The target is a bacterial protein containing a carbohydrate-binding domain, and the sequence used here may cover just one domain. Its site is a stretch of β-strand with neighbouring strands, loops and a helical segment, approached by a nanobody.

Target sequence: MAFKVRLFPGAPDYETLHVAKLTCFPLETRDYRPYSQVRICFAADALHLQFLSFESKPLPDSRMEAILQFLDAGPPLRLSLQADGASMASAGDGSEPLDGVLVHTFEGEDLQGVYWGGNIIVSSHILGRCASGFSALPGATFRGNFYKTCENSRRPHYGCFFPADFSLSREDPRNFGEFVVIDY

Starting nanobody: QVQLQQSGGGLVQAGGSLRLSCAASGRTSSIYVMGWFRQAPGKEREFVGGILWDGGYTTYADSVRGRFTISRDDAKATVYLQMNSLKPEDTAVYYCATGRSISNNGLLDKNAIWGQGTQVTVSS

This is the structural model for those sequences.
Amino acid sequence: MAFKVRLFPGAPDYETLHVAKLTCFPLETRDYRPYSQVRICFAADALHLQFLSFESKPLPDSRMEAILQFLDAGPPLRLSLQADGASMASAGDGSEPLDGVLVHTFEGEDLQGVYWGGNIIVSSHILGRCASGFSALPGATFRGNFYKTCENSRRPHYGCFFPADFSLSREDPRNFGEFVVIDY
Amino acid sequence: QVQLQQSGGGLVQAGGSLRLSCAASGRTSSIYVMGWFRQAPGKEREFVGGILWDGGYTTYADSVRGRFTISRDDAKATVYLQMNSLKPEDTAVYYCATGRSISNNGLLDKNAIWGQGTQVTVSS
Repeated sequence: MAFKVRLFPGAPDYETLHVAKLTCFPLETRDYRPYSQVRICFAADALHLQFLSFESKPLPDSRMEAILQFLDAGPPLRLSLQADGASMASAGDGSEPLDGVLVHTFEGEDLQGVYWGGNIIVSSHILGRCASGFSALPGATFRGNFYKTCENSRRPHYGCFFPADFSLSREDPRNFGEFVVIDY
Repeated sequence: QVQLQQSGGGLVQAGGSLRLSCAASGRTSSIYVMGWFRQAPGKEREFVGGILWDGGYTTYADSVRGRFTISRDDAKATVYLQMNSLKPEDTAVYYCATGRSISNNGLLDKNAIWGQGTQVTVSS
């Protein structure tokens, strides 16, 4: 079942988006499964991702990540945010950061708990390095996954949205699920 | 190379408005994002807001959201910061910056270009 990704004709409204809930932690033995979620949409000629983790006391290298493959057998887009505020956006063979990226990190507390997160916004023109030939129109599909991980030995954990095999690379297409662009 | 020239600061009473300008010259085709930062005396520089040049998406620090607006004039390679409902705590030197990417925690691009700074003073 494909996860629904909205296309807005103008400004995005994140509160109306379907929420990708990262609740799968296949390696967890210590019951540390911080609830995390992602919102994703296309709007204002950009791709928008909001990472949100209800991890109240994150280690600095605790991380949320999106791996998105817009073209069959094409290079992925990689977006990540660490709890300490560090972020990364890259595409293709991965060594060069993307241009045209706006990052806004945040932290706070609501009725669900203390959280950290951020928005990463990538201009559609810049996505051409990994999405040439892809148009974010209603019905368009792409593949990928979302991850919540920390490799720090003090509190390691490996979470995902679509079920993933962490013995494989997070960029391995066998770890990907389907996304579909909608306008409703 | 890109060069940034700022203008528009000054002294204003609380509740007033100012509009800052940041005009880019030189290799302006390499502008992907523009941002506004501010630094009060004795404090660290803080993010005010940013604009993604393609598509014009903007984001703002919580302390200014709803009061400040960033816009651009593509033909003049100029970004504006419209500051409304000014408060004494908005007093600072305001800097515009451009680079490949901007984060509210600082610039992602170590080669970012900064404007010269513009003083804004808000009296109570």

Each chain is numbered sequentially, without an antibody numbering scheme. All structures and binding outcomes here are computed, not measured.

At the start, the binder's CDR3 runs alongside target residues Gly100 to Val103, pairing backbone to backbone through its own Arg100, Ile102 and Asn104. CDR2 reaches target His48, Ile121 and Ser123, while CDR1 rests on the target loop at Asp99 and Gly100.

The first step changes binder Ser103 to Asn in CDR3, and predicted binding moves far below that of the starting design. Serine lies against target Val103, whereas the asparagine variant cannot be placed reliably. Limited room is one possible reason. Serine stays.

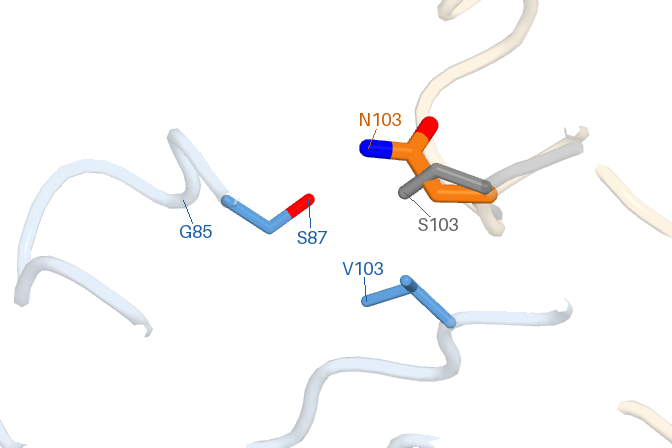
Binder Ser103 (gray) to Asn (orange), with target Gly85, Ser87 and Val103 in blue. Dashes in these pictures mark polar contacts in a single prediction; the text goes by what most predictions agree on, which may be fewer bonds.

For binder Tyr57 to Pro in CDR2, modelled binding goes down sharply. The aromatic ring spans target Pro12, His48, Leu102 and Ile121, but proline reaches only Ala46 and Ile121. Binder Thr59 also loses its hydrogen bond to target His104. This broad patch seems to need a broad side chain, and tyrosine is retained.

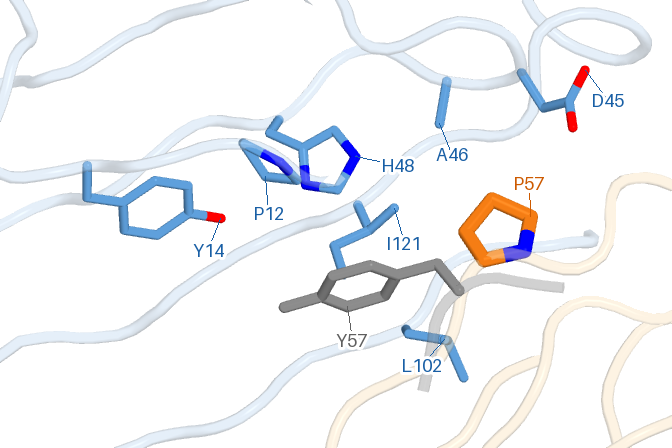
Binder Tyr57 to Pro, with target Pro12, Ala46, His48, Leu102 and Ile121.

With Arg100 to Tyr and Ser103 to Leu together in CDR3, the binder is expected to be much looser. Tyrosine preserves the backbone bond to target Gly100 but, being uncharged, gives up the salt bridge to Asp99. Leucine still meets target Val103. Neither edit can be blamed alone, and both are dropped.

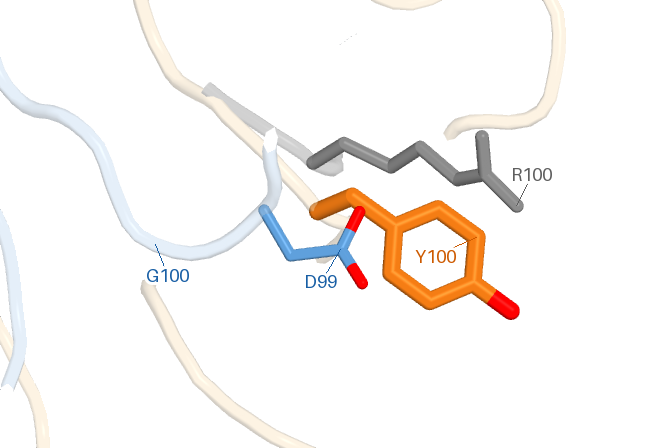
Binder Arg100 to Tyr, with target Asp99 and Gly100.

After binder Thr59 to Asn in CDR2, computed binding moves downward. Both side chains hydrogen-bond to target His104, and asparagine also leans against it, so the contacts do not explain the loss. Threonine remains.

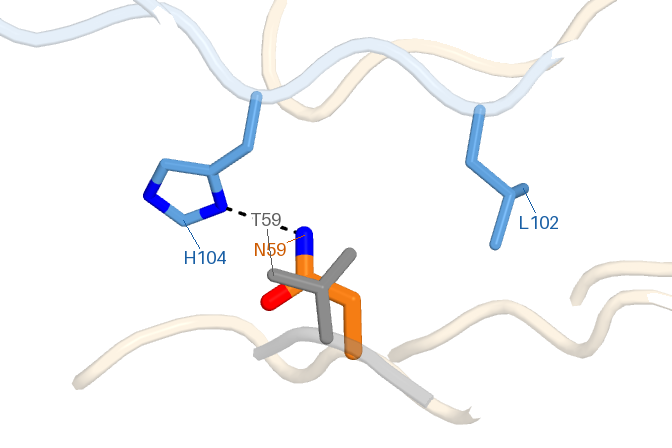
Binder Thr59 to Asn, with target Leu102 and His104.

For binder Asn105 to Gly in CDR3, predicted binding falls steeply. Asparagine hydrogen-bonds to target Thr105, and the variant has no dependable bound structure. Glycine removes the amide and may make the loop too flexible. The edit is discarded.

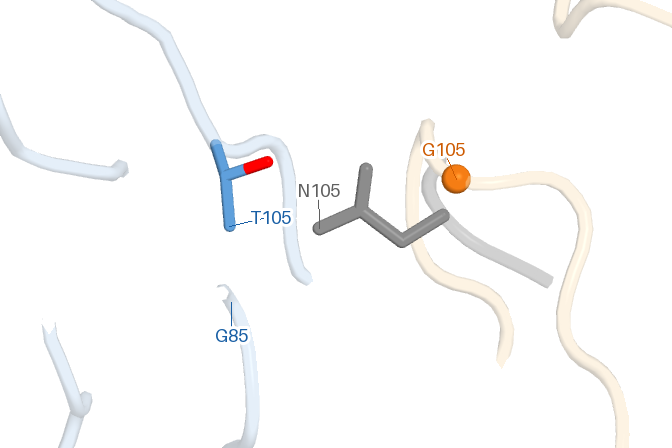
Binder Asn105 to Gly, with target Gly85 and Thr105.

Changing the adjacent Asn104 to Tyr gives a binder modelled as far weaker. Asparagine pairs with the backbone of target Val103, touches His104, and hydrogen-bonds to both the backbone and side chain of Thr105. The variant's placement is uncertain, but a large ring plausibly fits this polar niche poorly.

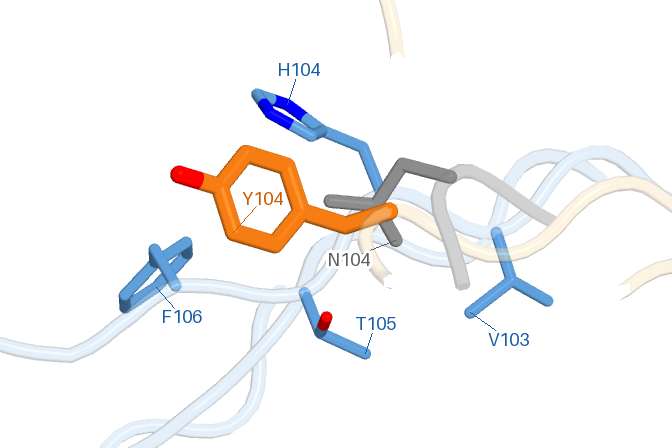
Binder Asn104 to Tyr, with target Val103, His104, Thr105 and Phe106.

After binder Asn104 to Ile, predicted binding again moves far downward, with no trustworthy arrangement of the complex. Isoleucine is close to asparagine in size, but its branched hydrocarbon side chain cannot hydrogen-bond to target Thr105. Shape and polarity probably matter as well as bulk, and asparagine stays.

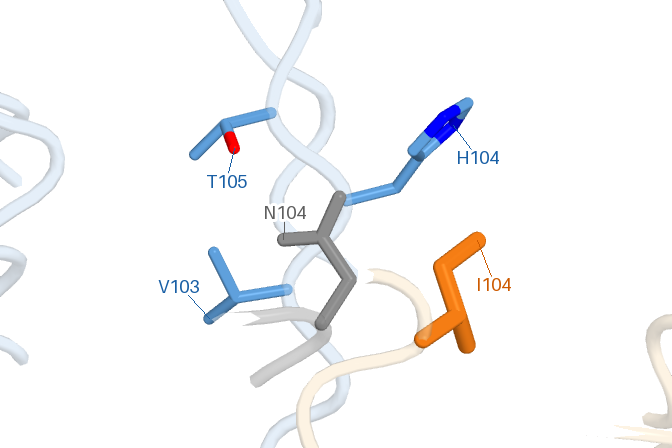
Binder Asn104 to Ile, with target Val103, His104 and Thr105.

For binder Ser103 to Lys, computed binding goes down heavily. Lysine keeps the contact with target Val103 and adds a hydrogen bond to Ser87. However, binder Thr59 and Asn105 lose their bonds to target His104 and Thr105, respectively. Accommodating the long chain may disturb the surrounding interface, and the edit is dropped.

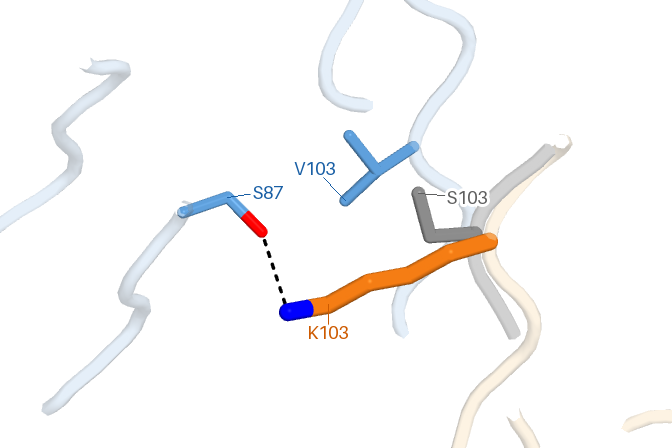
Binder Ser103 to Lys, with target Ser87 and Val103.

With Ile102 to His and Asn104 to Gly in CDR3, the binder is predicted to be much looser. Isoleucine rests on target Leu102 and pairs with the backbone on either side. The edits remove both this hydrophobic side chain and the amide near target Thr105, but without a reliable pose their effects cannot be traced. The starting nanobody remains the best design so far.

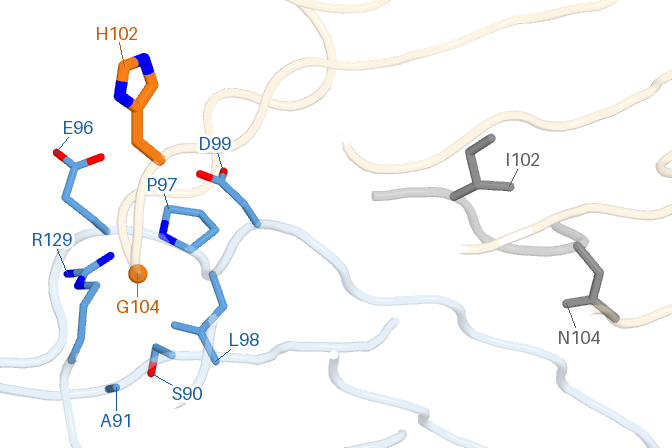
Binder Ile102 to His and Asn104 to Gly, laid onto the earlier design's pose, with target Ser90, Glu96, Leu98, Asp99 and Arg129.

After binder Ser101 to Val in CDR3, modelled binding moves upward. Both residues touch the target's Val101, but valine offers more hydrophobic surface and favors an extended backbone, which may steady the strand pairing. New hydrogen bonds join binder Tyr32 to target His125 and binder Asn105 to the backbone of target Gly85. The edit is carried forward.

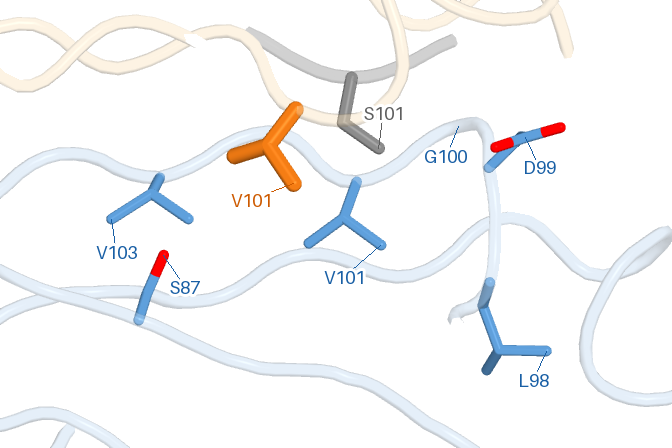
Binder Ser101 to Val, with target Leu98, Val101 and Val103.

For binder Asp54 to Glu in CDR2, predicted binding goes up from the best design so far. Aspartate hydrogen-bonds to target Ser123. Glutamate, one methylene longer, also bonds to Ser124 and the backbone of His125, and that reach may explain the gain. Elsewhere, binder Leu107 meets target Ala86, while binder Arg100 loses its salt bridge. Glutamate is kept.

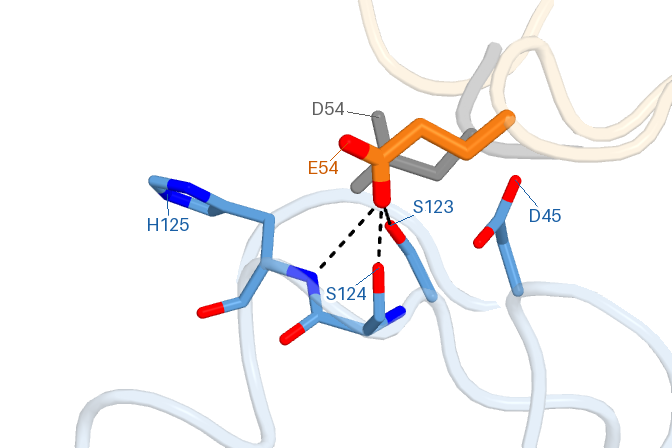
Binder Asp54 to Glu, with target Asp45, Ser123, Ser124 and His125.

With Val33 to Ala in CDR1, the binder is expected to hold far less tightly. Valine covers target Gly100 and Leu102, whereas alanine makes no lasting contact. Binder Tyr57 also leaves target Leu102, and binder Glu54 loses its bond to target Ser123. Valine, which stays, appears to fill space that supports its neighbours.

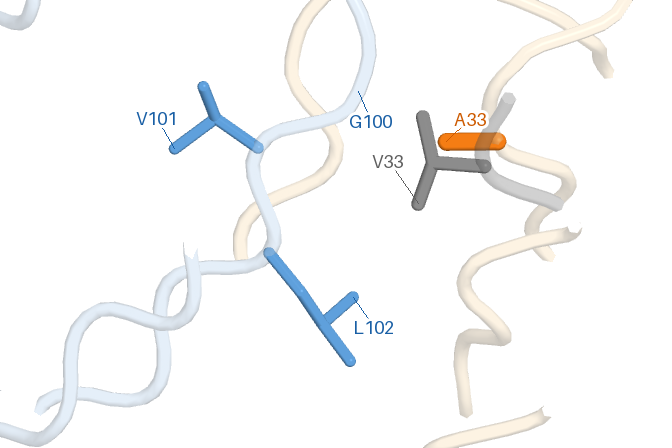
Binder Val33 to Ala, with target Gly100, Val101 and Leu102.

After binder Ser103 to Trp, computed binding moves steeply downward. Serine's modest contact with target Val103 gives way to a complex that cannot be modelled with confidence. Crowding by the indole would agree with the earlier results here, and serine is retained.

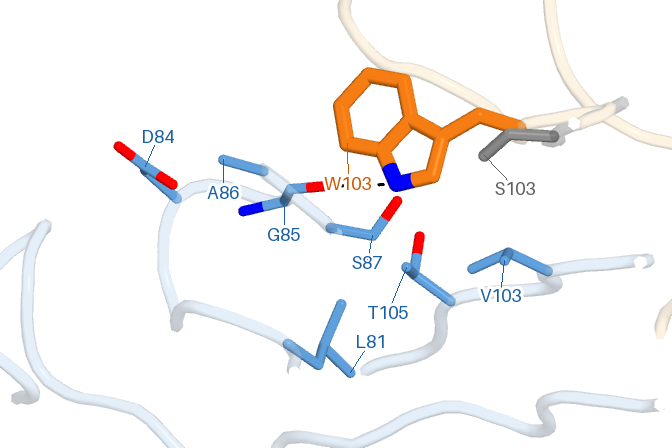
Binder Ser103 to Trp, with target Gly85, Ala86, Ser87, Val103 and Thr105.

For binder Ser103 to Val with Asn104 to Thr, predicted binding drops greatly. The original pair lies along target Val103 to Thr105, while the variant finds no convincing position. Adjacent β-branched side chains may crowd this stretch, although the step cannot separate their effects. Neither is kept.

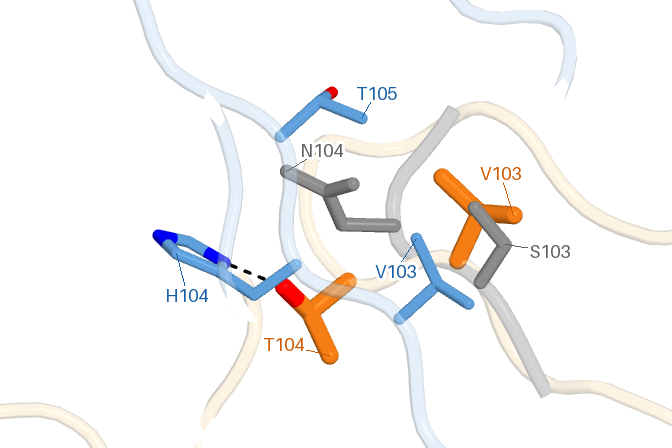
Binder Ser103 to Val and Asn104 to Thr, with target Val103, His104 and Thr105.

With Tyr32 to Lys in CDR1, the binder is modelled as roughly on par with the best design so far. Lysine still touches target Asp99 and His125 but lacks tyrosine's hydrogen bond to His125. Neither the ring nor that bond seems essential, though the edit is not adopted.

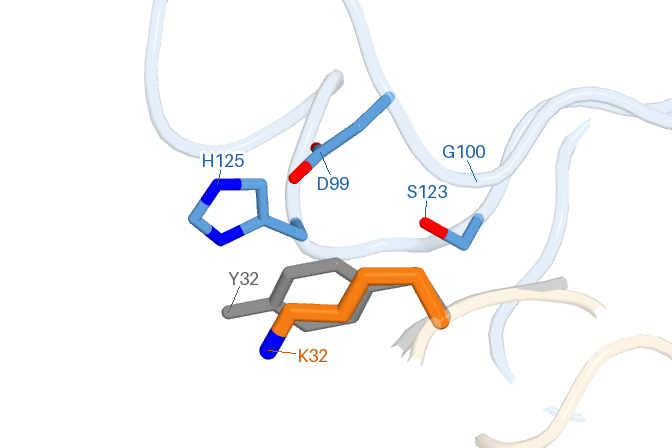
Binder Tyr32 to Lys, with target Asp99, Gly100, Ser123 and His125.

After binder Tyr32 to Asn with Asn104 to Ser, predicted binding moves upward. The new Asn32 keeps tyrosine's contacts, adds a hydrogen bond to the backbone of target Asp99, and touches Gly100. Binder Ser104, small and polar, preserves the bonds to target Val103 and Thr105. Binder Glu54 gains packing against target His125, while binder Arg100 leaves target Leu98. The gain belongs to the pair, since neither edit is tested alone, and both are kept.

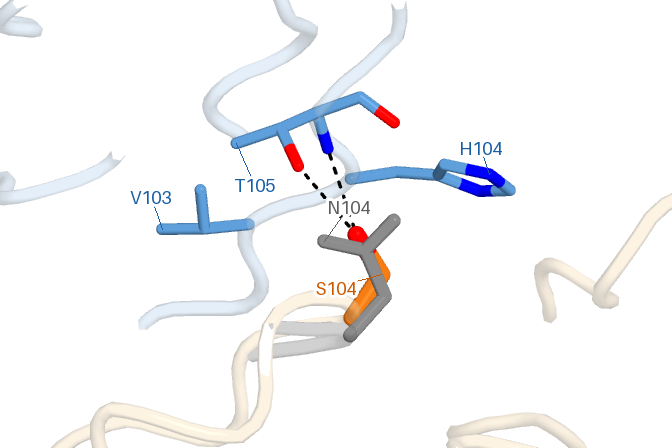
Binder Asn104 to Ser, with target Val103, His104 and Thr105.

The best design overall combines Tyr32 to Asn, Asp54 to Glu, Ser101 to Val and Asn104 to Ser. It is predicted to bind far better than the start, with a confidently modelled interface.

Final nanobody: QVQLQQSGGGLVQAGGSLRLSCAASGRTSSINVMGWFRQAPGKEREFVGGILWEGGYTTYADSVRGRFTISRDDAKATVYLQMNSLKPEDTAVYYCATGRVISSNGLLDKNAIWGQGTQVTVSS

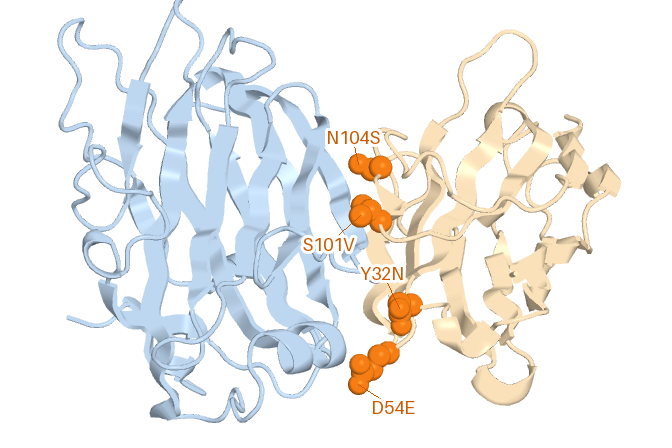
The final complex, with the target pale blue, the binder pale orange and the side chains that differ from the start as orange spheres.

The predictions favor a binder whose CDR3 pairs with the backbone of target Gly100 to Val103 through Arg100, Ile102 and Ser104. Along this stretch they favor hydrophobic binder Val101 and Ile102, a small serine at 103, and a compact hydrogen-bonding serine or asparagine at 104. Binder Asn105, which finishes against target Gly85, is worth preserving, whereas the salt bridge from Arg100 is absent in the best design.

Beside the strand, they favor covering target Leu102 with binder Val33, Leu52, Thr59 and aromatic Tyr57. Polar binder Asn32 and Glu54 suit the rim, where both finish hydrogen-bonded to target His125. In the binder, the predictions disfavor enlarging position 103, placing tyrosine or isoleucine at 104, substituting asparagine at 59, and cutting back the side chains at 33, 57 or 105.